Designing an antibody Fv against a NIPSNAP domain-containing protein

Target, a NIPSNAP domain-containing protein from Pseudomonadota (residues unprefixed): MKNIIEIRSYQLKPGTGSEFHQLLHEKSLPLLATAGIDVVLATASLQTPDTYMLVRAYQSVLHCEQSQQAFYASDAWQNGPRAAILACIASCNTMVLAADATLIKSLRHHP

Starting Fv (heavy chain H: and light chain L:, each numbered sequentially): VH: QVQLVQSGAEVKKPGASVKVSCKAFGYSFLLSAIHWVRQAPGQGLEWVGWIDTVDGKTNYAQKFQGRVTMTRDTSISTAYMELSRLRSDDTAVYYCARFPEFNLRDRIWGQGTMVTVSS VL: DIQMTQSPSSVSASVGDRVTIACRASESILNLLNWYQQRPGKAPQLLIYAASYLQSGVPSRFSGSGSGTDFTLTINSLQPEDFATYYCQQGFTRSLTFGGGTKLEIK

Here is the predicted structure of the unmutated complex.
């Protein structure tokens, strides 16, 4: 049962939004899926492609911490999209919130 | 606020071993790997290695392979670095540091531990 | 392995001067270059990340530029508190590699 969501908001380097979107969807999301991490939503802001949101669902705060530490330490991430993704990022903020199946389902079906 | 607090200074003879501790305070120990970096007197910064706080996987600089062992105890939020077969050129300040993958602004360094190796 | 070459190894300058420090990577590291300031007896502190982004609280007299292999740290209007050693560090891999350092001495 997934009981929390992590919301990560990226401020991207000006002009890199399209590159970030492509890298994330073509490289990062498949790796995250292989690692068993549930990506609920990954999309640019309607206001600008250089602001980007990633939402992931986890069983608990501990599960979030353990899963993310393991993924970002993995060879697949480090030898794959890591450098290109990081080069697009100016800053990011992360928030972890309680969630239920209804909230997660609604976010997952958002265009 | 995250702090990294290291064990105190050590004086060792050549051939001995030293174990330095690094205790995390404030936030979850599991949020990032712990790196170890040393600095000999008057010299630059030299990376020793890192330890994954979740599964204990390590990655050591080639120079230290076979002489360094990094461990952690998640129950007390503490990482350790042990350096064996000490030589006089191992005399240095040893730092632990928390290097988050995305929040580079959240890099936190320990205060350093002076290790002196002398006859 | 990525090697970081930093120059000059030391520089002596007066308050108010402009100082430029160079860092070269042995292969492209994109913009993933960080600058650290280290005061005597203290741990290094992050000054600039991603080549040109200032860490919070860093005065605007500090700036960074470059991408690929060649990077520059510039200090405009040098102040007495800027006496320190400066290190570049590549963030392209998790095996941290530092430049040799540049010791900045105030005349």
């Amino acid at each position: 049962m997934k009981n929390i969501i992590e919301i990560r908001s990226y401020q991207l380097k000006p002009g890199t939004g399209s590159e970030f979107h492509q890298l994330l969807h073509e490289k990062s999301l498949p790796l995250l899926a292989t690692a068993g991490i549930d990506v609920v939503l990954a999309t640019a802001s309607l206001q600008t492609p250089d602001t980007y949101m990633l939402v992931r669902a986890y069983q608990s705060v501990l599960h979030c911490e353990q899963s993310q530490q393991a993924f970002y330490a993995s060879d697949a991430w480090q030898n794959g999209p890591r450098a290109a993704i990081l080069a697009c990022i100016a800053s990011c903020n992360t928030m972890v919130l309680a969630a239920d199946a209804t909230l997660i389902k609604s976010l997952r079906h958002h265009p | 606020q995250v702090q990294l607090v290291q064990s105190g200074a050590e004086v060792k003879k050549p051939g001995a071993s030293v174990k330095v501790s690094c205790k995390a305070f404030g936030y979850s120990f599991l949020l990032s790997a712990i790196h170890w970096v040393r600095q000999a007197p008057g010299q630059g910064l030299e990376w020793v290695g890192w330890i994954d706080t979740v599964d204990g996987k390590t990655n050591y600089a080639q120079k230290f392979q076979g002489r360094v062992t990094m461990t952690r105890d998640t129950s007390i939020s503490t990482a350790y670095m042990e350096l064996s077969r000490l030589r006089s050129d191992d005399t240095a300040v040893y730092y632990c540091a928390r290097f988050p993958e995305f929040n580079l602004r959240d890099r936190i360094w320990g205060q350093g531990t002076m290790v002196t190796v002398s006859s | 392995d990525i090697q970081m070459t930093q120059s000059p190894s030391s520089v002596s300058a007066s308050v108010g001067d402009r100082v430029t420090i160079a860092c070269r990577a042995s292969e492209s590291i994109l913009n993933l270059l960080n600058w650290y300031q280290q005061r005597p007896g203290k741990a290094p502190q992050l000054l600039i990340y991603a080549a040109s982004y200032l860490q919070s609280g860093v005065p605007s007299r500090f700036s960074g530029s470059g991408s690929g292999t060649d990077f520059t740290l510039t200090i405009n209007s040098l102040q007495p508190e800027d006496f320190a050693t400066y290190y570049c560090q590549q963030g392209f891999t998790r095996s941290l590699t530092f430049g040799g350092g540049t010791k900045l001495e105030i005349k």

All structures and binding outcomes here are computed predictions, and none has been measured in an experiment.

1. Problem: The starting Fv is the first reference. Its L:Phe92 rests against the target's Ala83 and hydrogen-bonds to Arg82 through its own backbone. What does L:Phe92Leu do? Solution: Computed binding is essentially unchanged, and the reference stays. Leucine keeps both interactions, and elsewhere H:Asp52 gains contact with Ala73. The aromatic ring seems dispensable, since another hydrophobic side chain can cover the small alanine.

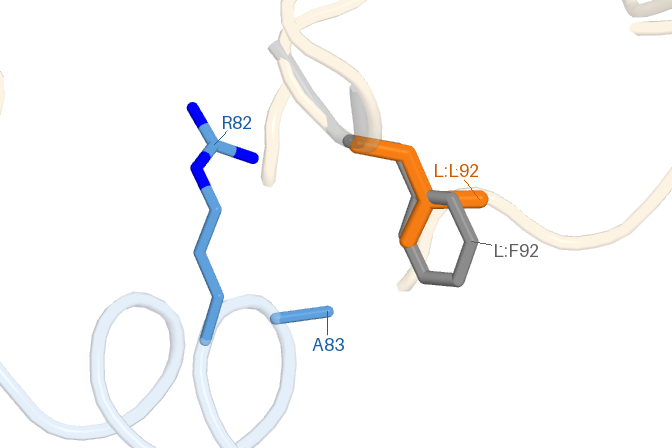
L:Phe92Leu is shown by Arg82 and Ala83, with the old side chain gray, the new one orange and target residues blue. Here and below, any dashes link polar atoms that lie close in one sampled model; the discussion ignores those that don't recur across predictions.

2. Problem: H:Ser28 hydrogen-bonds to Glu65, and L:Asn31 touches Ala87 and bonds to its backbone. H:Phe102, in CDR-H3, sits among Arg8, Tyr10, Tyr72, Trp77, Leu86 and Ile89. How does H:Ser28Arg + H:Phe102Leu + L:Asn31Met fare? Solution: The mutant is predicted to bind far more weakly and is dropped. It has no reliable placement on the target. Lost hydrogen bonds or a poorly filled aromatic pocket could be responsible.

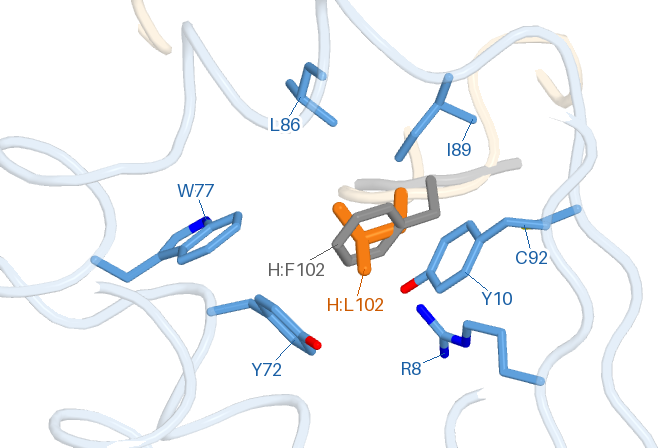
H:Phe102Leu appears among Arg8, Tyr10, Tyr72, Trp77, Leu86 and Ile89.

3. Problem: H:Leu30 grazes Leu62, Glu65, Gln66 and Gln69, while H:Ala33 just reaches Gln69 and H:Arg105 brushes Ser91. What follows from H:Leu30Ile + H:Ala33Asp + H:Arg105Glu? Solution: Computed binding goes down, so the reference stands. H:Ile30 settles against Glu65 and Gln66, and H:Asp33 hydrogen-bonds to Gln69, but H:Glu105 finds no lasting partner and H:Asp52 stops packing against Gln69. The added contacts do not explain the decline.

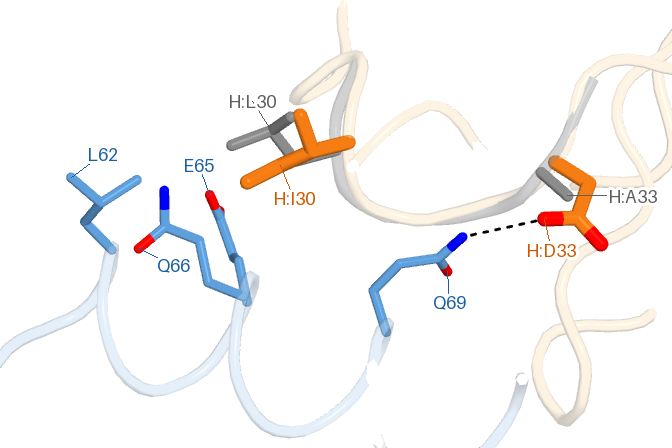
H:Leu30Ile + H:Ala33Asp is drawn with Leu62, Glu65, Gln66 and Gln69.

4. Problem: In CDR-L2, L:Tyr53 lies against Ala90. What is the effect of L:Tyr53Arg? Solution: This substitution is predicted to diminish binding greatly, and tyrosine stays. No dependable bound structure emerges. The target's Lys13 is nearby, so repulsion between positive charges is a plausible cause.

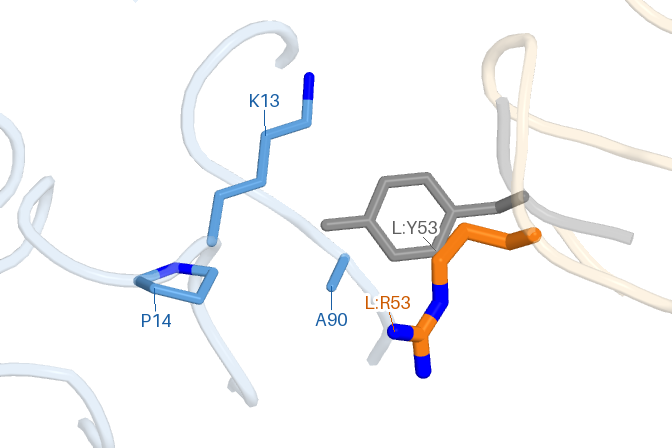
L:Tyr53Arg is seen beside Lys13, Pro14 and Ala90.

5. Problem: H:Ser28 bonds to Glu65, H:Ser32 skims Gln69, and H:Phe102 fills the pocket around Tyr72 and Trp77. How does H:Ser28Tyr + H:Ser32Arg + H:Phe102Ser compare? Solution: It comes out far behind in the prediction and is discarded, its position on the target uncertain. A small polar serine would probably leave the pocket underfilled, though the bulkier CDR-H1 residues may also contribute.

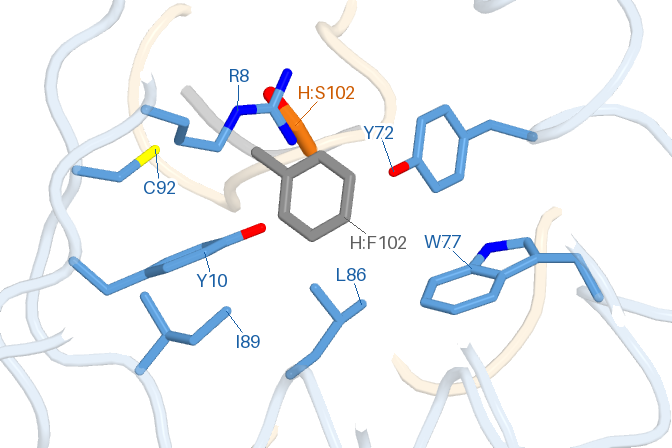
H:Phe102Ser is overlaid on the reference pose among Tyr10, Tyr72, Trp77 and Leu86.

6. Problem: L:Thr93, in CDR-L3, makes only glancing contact with Arg82. What happens with L:Thr93Leu? Solution: Computed binding goes down sharply, and threonine is retained. The mutant cannot be placed with confidence, and the faint original contact does not explain so large an effect. Threonine's short, branched, hydroxyl-bearing side chain may help shape the loop.

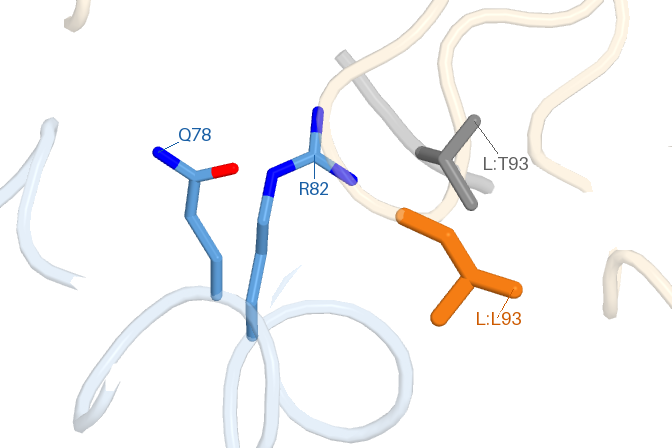
L:Thr93Leu is laid onto the reference pose near Gln78 and Arg82.

7. Problem: H:Arg105 brushes Ser91, L:Thr93 grazes Arg82, and L:Arg94 lies along Ala73 and Gln78. Where does H:Arg105Ile + L:Thr93Glu + L:Arg94Trp land? Solution: Far behind in the prediction, so it is set aside. Its contacts cannot be read reliably. Exchanging flexible arginine for a rigid indole while altering its neighbour may disturb CDR-L3, but no substitution is isolated here.

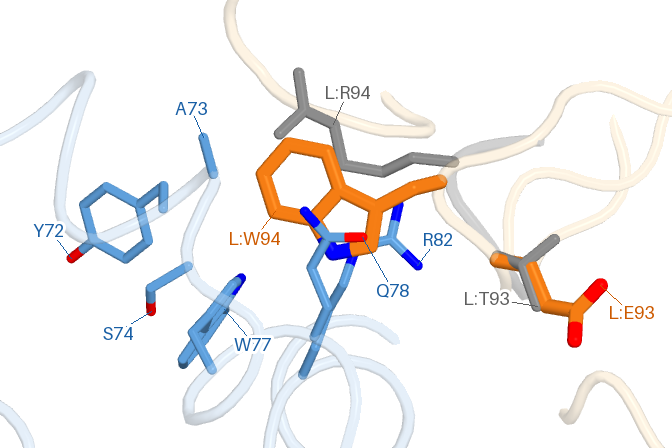
L:Arg94Trp + L:Thr93Glu is superimposed on the reference pose by Ala73, Gln78 and Arg82.

8. Problem: H:Val54 touches Gln66 and Gln69. H:Glu101 hydrogen-bonds to Trp77 and forms a salt bridge with Arg82, next to H:Phe102 in its pocket. What does H:Val54Tyr + H:Glu101Gln + H:Phe102Met do? Solution: It is predicted to diminish binding severely and is not kept. No trustworthy complex results. Neutral glutamine cannot form the salt bridge, methionine lacks a flat ring, and tyrosine may crowd the target helix; any of these could matter.

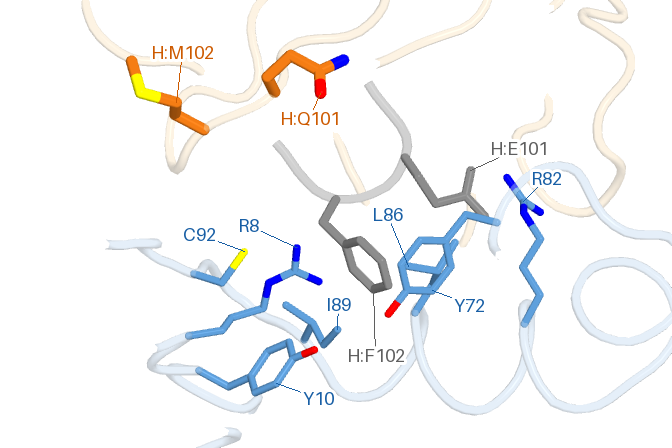
H:Phe102Met + H:Glu101Gln is overlaid on the reference pose with Tyr10, Tyr72, Arg82 and Leu86.

9. Problem: L:Tyr53 contacts Ala90, L:Phe92 meets Arg82 and Ala83, and L:Thr93 skims Arg82. How does L:Tyr53Ile + L:Phe92Glu + L:Thr93Trp fare? Solution: This mutant is predicted to bind much more weakly, leaving the reference in place. Its binding geometry is unresolved. Mutant 6 makes the loss of L:Thr93 a suspect, though putting a charge against Ala83 could also be costly.

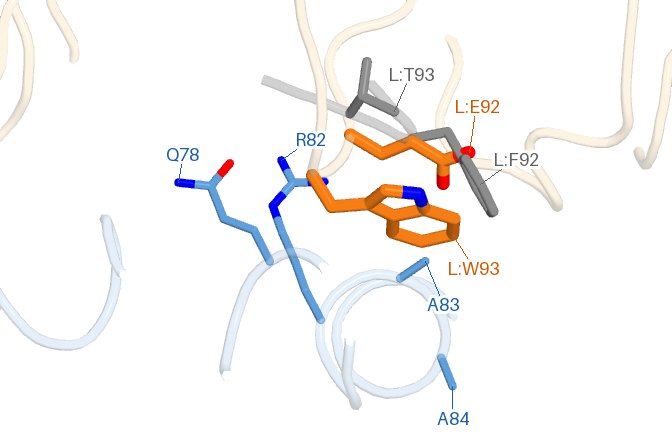
L:Thr93Trp + L:Phe92Glu is laid onto the reference pose beside Gln78, Arg82, Ala83 and Ala84.

10. Problem: H:Leu30, in CDR-H1, sits loosely by Leu62, Glu65, Gln66 and Gln69. What is the effect of H:Leu30Thr? Solution: The substitution is predicted to boost binding, and this mutant becomes the reference. Threonine hydrogen-bonds to Glu65 and, through its backbone, to Gln69. Gln69 also trades its bond with H:Asp52 for bonds to the backbones of H:Ala33 and H:Thr53, while H:Trp50 reaches Ala73. A small hydroxyl-bearing residue appears to suit this polar helix face better than leucine.

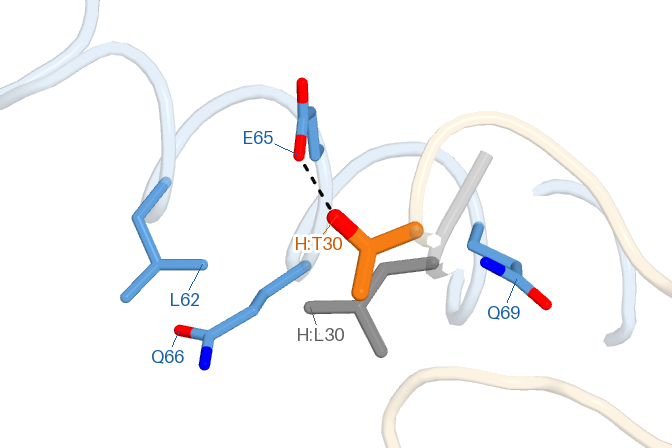
H:Leu30Thr is shown with Leu62, Glu65, Gln66 and Gln69.

11. Problem: H:Asp55 has no persistent target contact, and L:Tyr53 now touches Lys13 as well as Ala90. What follows from H:Asp55Val + L:Tyr53Glu? Solution: Computed binding goes up, and both substitutions enter the reference. L:Glu53 forms a salt bridge with Lys13 while still touching Ala90. H:Val55 finds no regular partner, though H:Asp52 gains contact with Ala73. Charge pairing is the likely reason and fits the opposite result with arginine, but the valine's share is unknown.

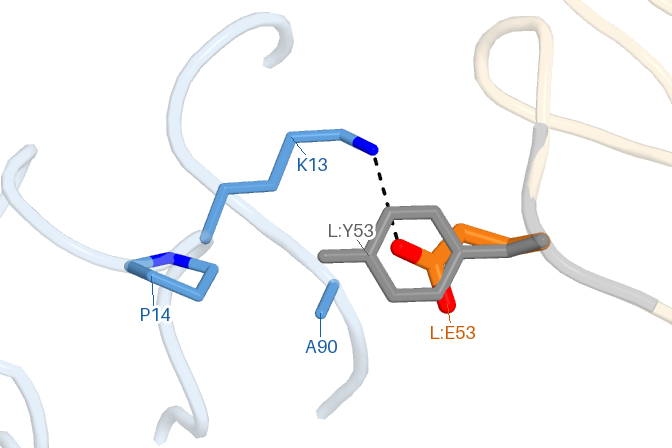
L:Tyr53Glu is seen beside Lys13, Pro14 and Ala90.

12. Problem: H:Glu101 engages Tyr72, Trp77 and Arg82, H:Phe102 occupies its pocket, and L:Phe92 meets Arg82 and Ala83. How does H:Glu101Ser + H:Phe102Val + L:Phe92Arg compare? Solution: Computed binding goes down steeply, and the reference holds. The mutant has no convincing bound arrangement. Shrinking the CDR-H3 residues presumably sacrifices the salt bridge and pocket filling, while the new arginine may repel Arg82.

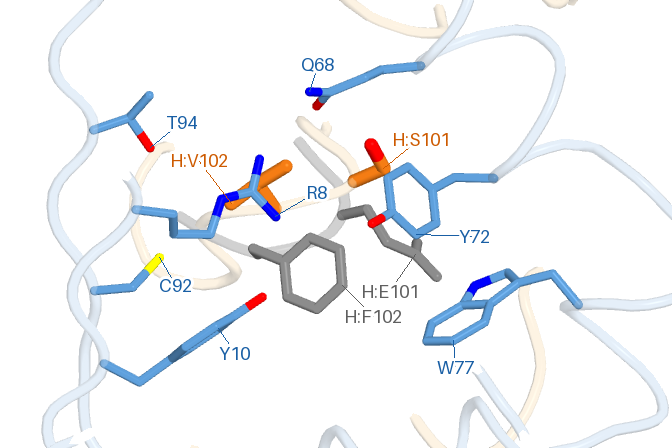
H:Phe102Val + H:Glu101Ser is superimposed on the reference pose among Arg8, Tyr10, Tyr72 and Trp77.

13. Problem: H:Ser32 skims Gln69, while L:Arg94 now bonds to the backbone of Tyr72 and lies against Gln78 and Arg82. What does H:Ser32Tyr + L:Arg94Lys do? Solution: The mutant comes out about level in the prediction and is not adopted. Tyrosine still only grazes Gln69, and lysine keeps just the Gln78 contact. Arginine's other contacts may be worth little, unless the two substitutions offset each other.

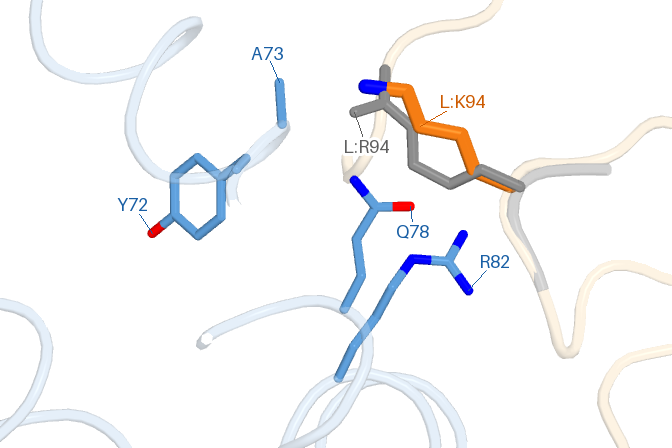
L:Arg94Lys appears with Tyr72, Ala73, Gln78 and Arg82.

14. Problem: H:Ser32 and L:Thr93 make marginal contact with Gln69 and Arg82, respectively. What happens with H:Ser32Thr + L:Thr93Glu? Solution: The pair is predicted to diminish binding and is dropped. Both contacts remain marginal, with no salt bridge from the glutamate. Elsewhere, H:Thr30 loses its bond to Glu65, H:Asp52 its packing against Gln69, and L:Arg94 its packing against Arg82. The cost seems indirect, perhaps arising from shifted loops.

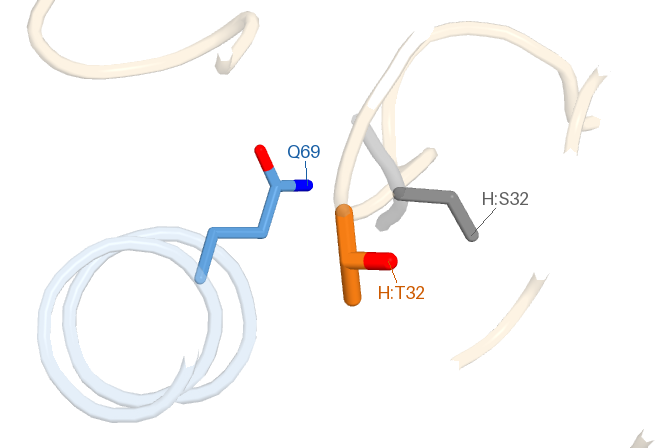
H:Ser32Thr is drawn next to Gln69.

15. Problem: H:Leu31 touches Glu65. In CDR-H2, H:Asp52 rests against Gln69 and Ala73, and H:Val54 against Gln66 and Gln69. How does H:Leu31Thr + H:Asp52Tyr + H:Val54Ala fare? Solution: It is predicted to bind more tightly and becomes the reference. Each position keeps its partners, while H:Tyr52 adds Tyr72 and the H:Ala54 backbone bonds to Gln69. H:Val55 now nestles against Gln66, Gln69 and Ala70. The H:Ala33 bond to Gln69, the H:Trp50 contact with Ala73 and a salt bridge from H:Lys57 to Asp75 disappear. A broad ring and a smaller neighbour may together fit the loop more snugly to the helix.

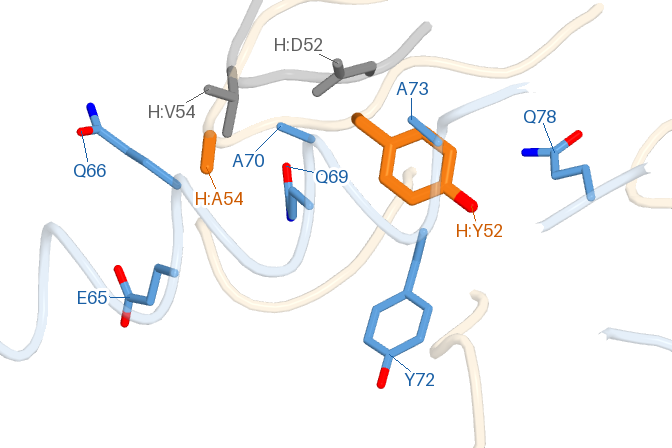
H:Asp52Tyr + H:Val54Ala is shown with Gln66, Gln69, Ala70, Tyr72 and Ala73.

16. Problem: The H:Thr53 backbone bonds to Gln69, L:Phe92 meets Arg82 and Ala83, and L:Arg94 touches Gln78 and the similarly charged Arg82. What follows from H:Thr53Pro + L:Phe92Tyr + L:Arg94Lys? Solution: Computed binding holds roughly steady, and the reference is unchanged. Proline, which has no backbone NH, loses the Gln69 bond. Tyrosine and lysine preserve the earlier contacts, including the positive charge near Arg82, which may be why so little changes.

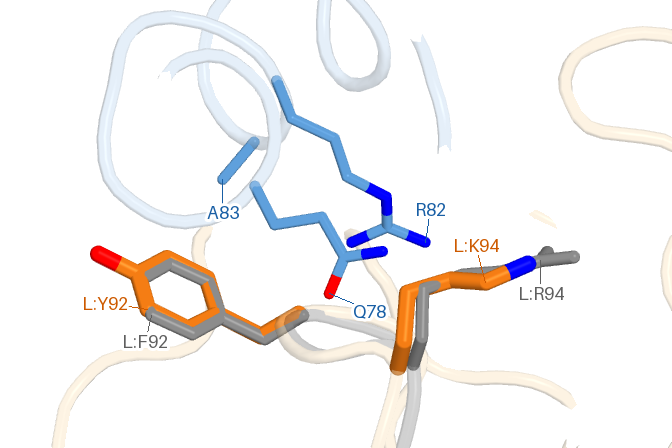
L:Arg94Lys + L:Phe92Tyr appears beside Gln78, Arg82 and Ala83.

17. Problem: H:Ala54 contacts Gln66 and Gln69, bonding to the latter through its backbone, and H:Val55 covers Gln66, Gln69 and Ala70. What does H:Ala54Asn + H:Val55Ala do? Solution: The mutant is predicted to bind more weakly and is not kept. Asparagine maintains the contacts of H:Ala54, but H:Ala55 scarcely reaches Gln69. H:Lys57 regains its salt bridge with Asp75 while losing packing against Ala73. Losing valine's nonpolar bulk is a likely cause, although it is not tested alone.

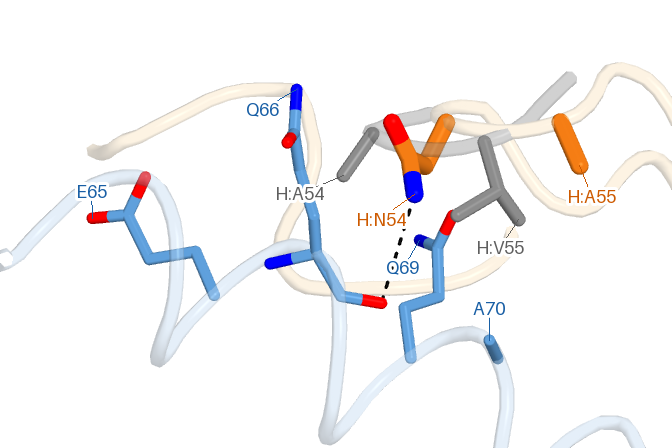
H:Ala54Asn + H:Val55Ala is drawn with Glu65, Gln66, Gln69 and Ala70.

18. Problem: H:Ser32 skims Gln69, H:Asn103 brushes Cys92, and L:Leu32 sits against Ala83, Leu86 and Ala87. How does H:Ser32Pro + H:Asn103Arg + L:Leu32Asn compare? Solution: It comes out far behind in the prediction, and the reference stays. H:Pro32 only grazes Gln69, as H:Arg103 does Cys92 and Thr94, and L:Asn32 hardly reaches leucine's former partners. H:Thr31 and H:Val55 lose packing, despite new polar contacts elsewhere. A polar amide probably suits the hydrophobic patch poorly, and proline may also reshape CDR-H1.

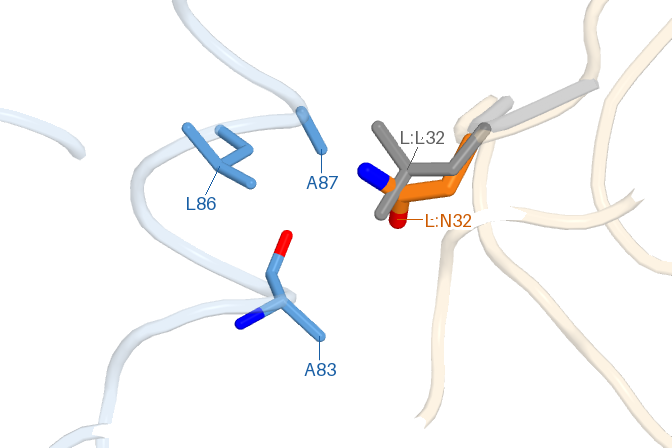
L:Leu32Asn is seen with Ala83, Leu86 and Ala87.

The best design overall is mutant 15, which carries H:Leu30Thr + H:Leu31Thr + H:Asp52Tyr + H:Val54Ala + H:Asp55Val + L:Tyr53Glu. It is predicted to bind far more tightly than the starting Fv, with a confidently modelled interface.

Final Fv: VH: QVQLVQSGAEVKKPGASVKVSCKAFGYSFTTSAIHWVRQAPGQGLEWVGWIYTAVGKTNYAQKFQGRVTMTRDTSISTAYMELSRLRSDDTAVYYCARFPEFNLRDRIWGQGTMVTVSS VL: DIQMTQSPSSVSASVGDRVTIACRASESILNLLNWYQQRPGKAPQLLIYAASELQSGVPSRFSGSGSGTDFTLTINSLQPEDFATYYCQQGFTRSLTFGGGTKLEIK

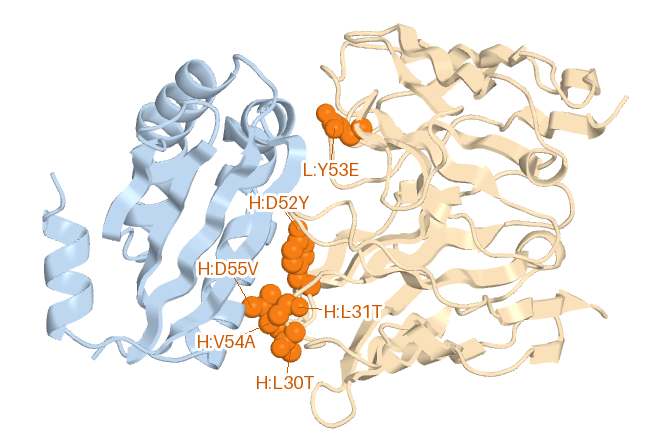
The whole final complex is shown with the target pale blue, the binder pale orange and the side chains that differ from the start as orange spheres.

The predictions favor a binder that closely follows the target helix from Glu65 to Ala73. H:Ser28 and H:Thr30 offer hydroxyls to Glu65, and the heavy-chain backbone hydrogen-bonds to Gln69. Aromatic H:Tyr52, small H:Ala54 and H:Thr31 are favored as a group, with hydrophobic H:Val55 packing alongside.

In CDR-H3, they favor keeping acidic H:Glu101 against Trp77 and Arg82 and aromatic H:Phe102 in the largely hydrophobic pocket, although neither is ever changed alone. On the light chain, they favor an acid at L:53 facing Lys13, leucine at L:32 against Ala83, Leu86 and Ala87, and threonine at L:93. L:Asn31 and L:Tyr49 supply hydrogen bonds to the target backbone. There is some freedom at L:92, which accepts leucine or tyrosine, and at L:94, which accepts lysine.

The clearest things to avoid are arginine at L:53 and leucine at L:93, each predicted to diminish binding greatly by itself. Combined substitutions also argue against shrinking H:Phe102 or H:Val55, neutralizing H:Glu101, placing a charge at L:92 or making L:32 polar.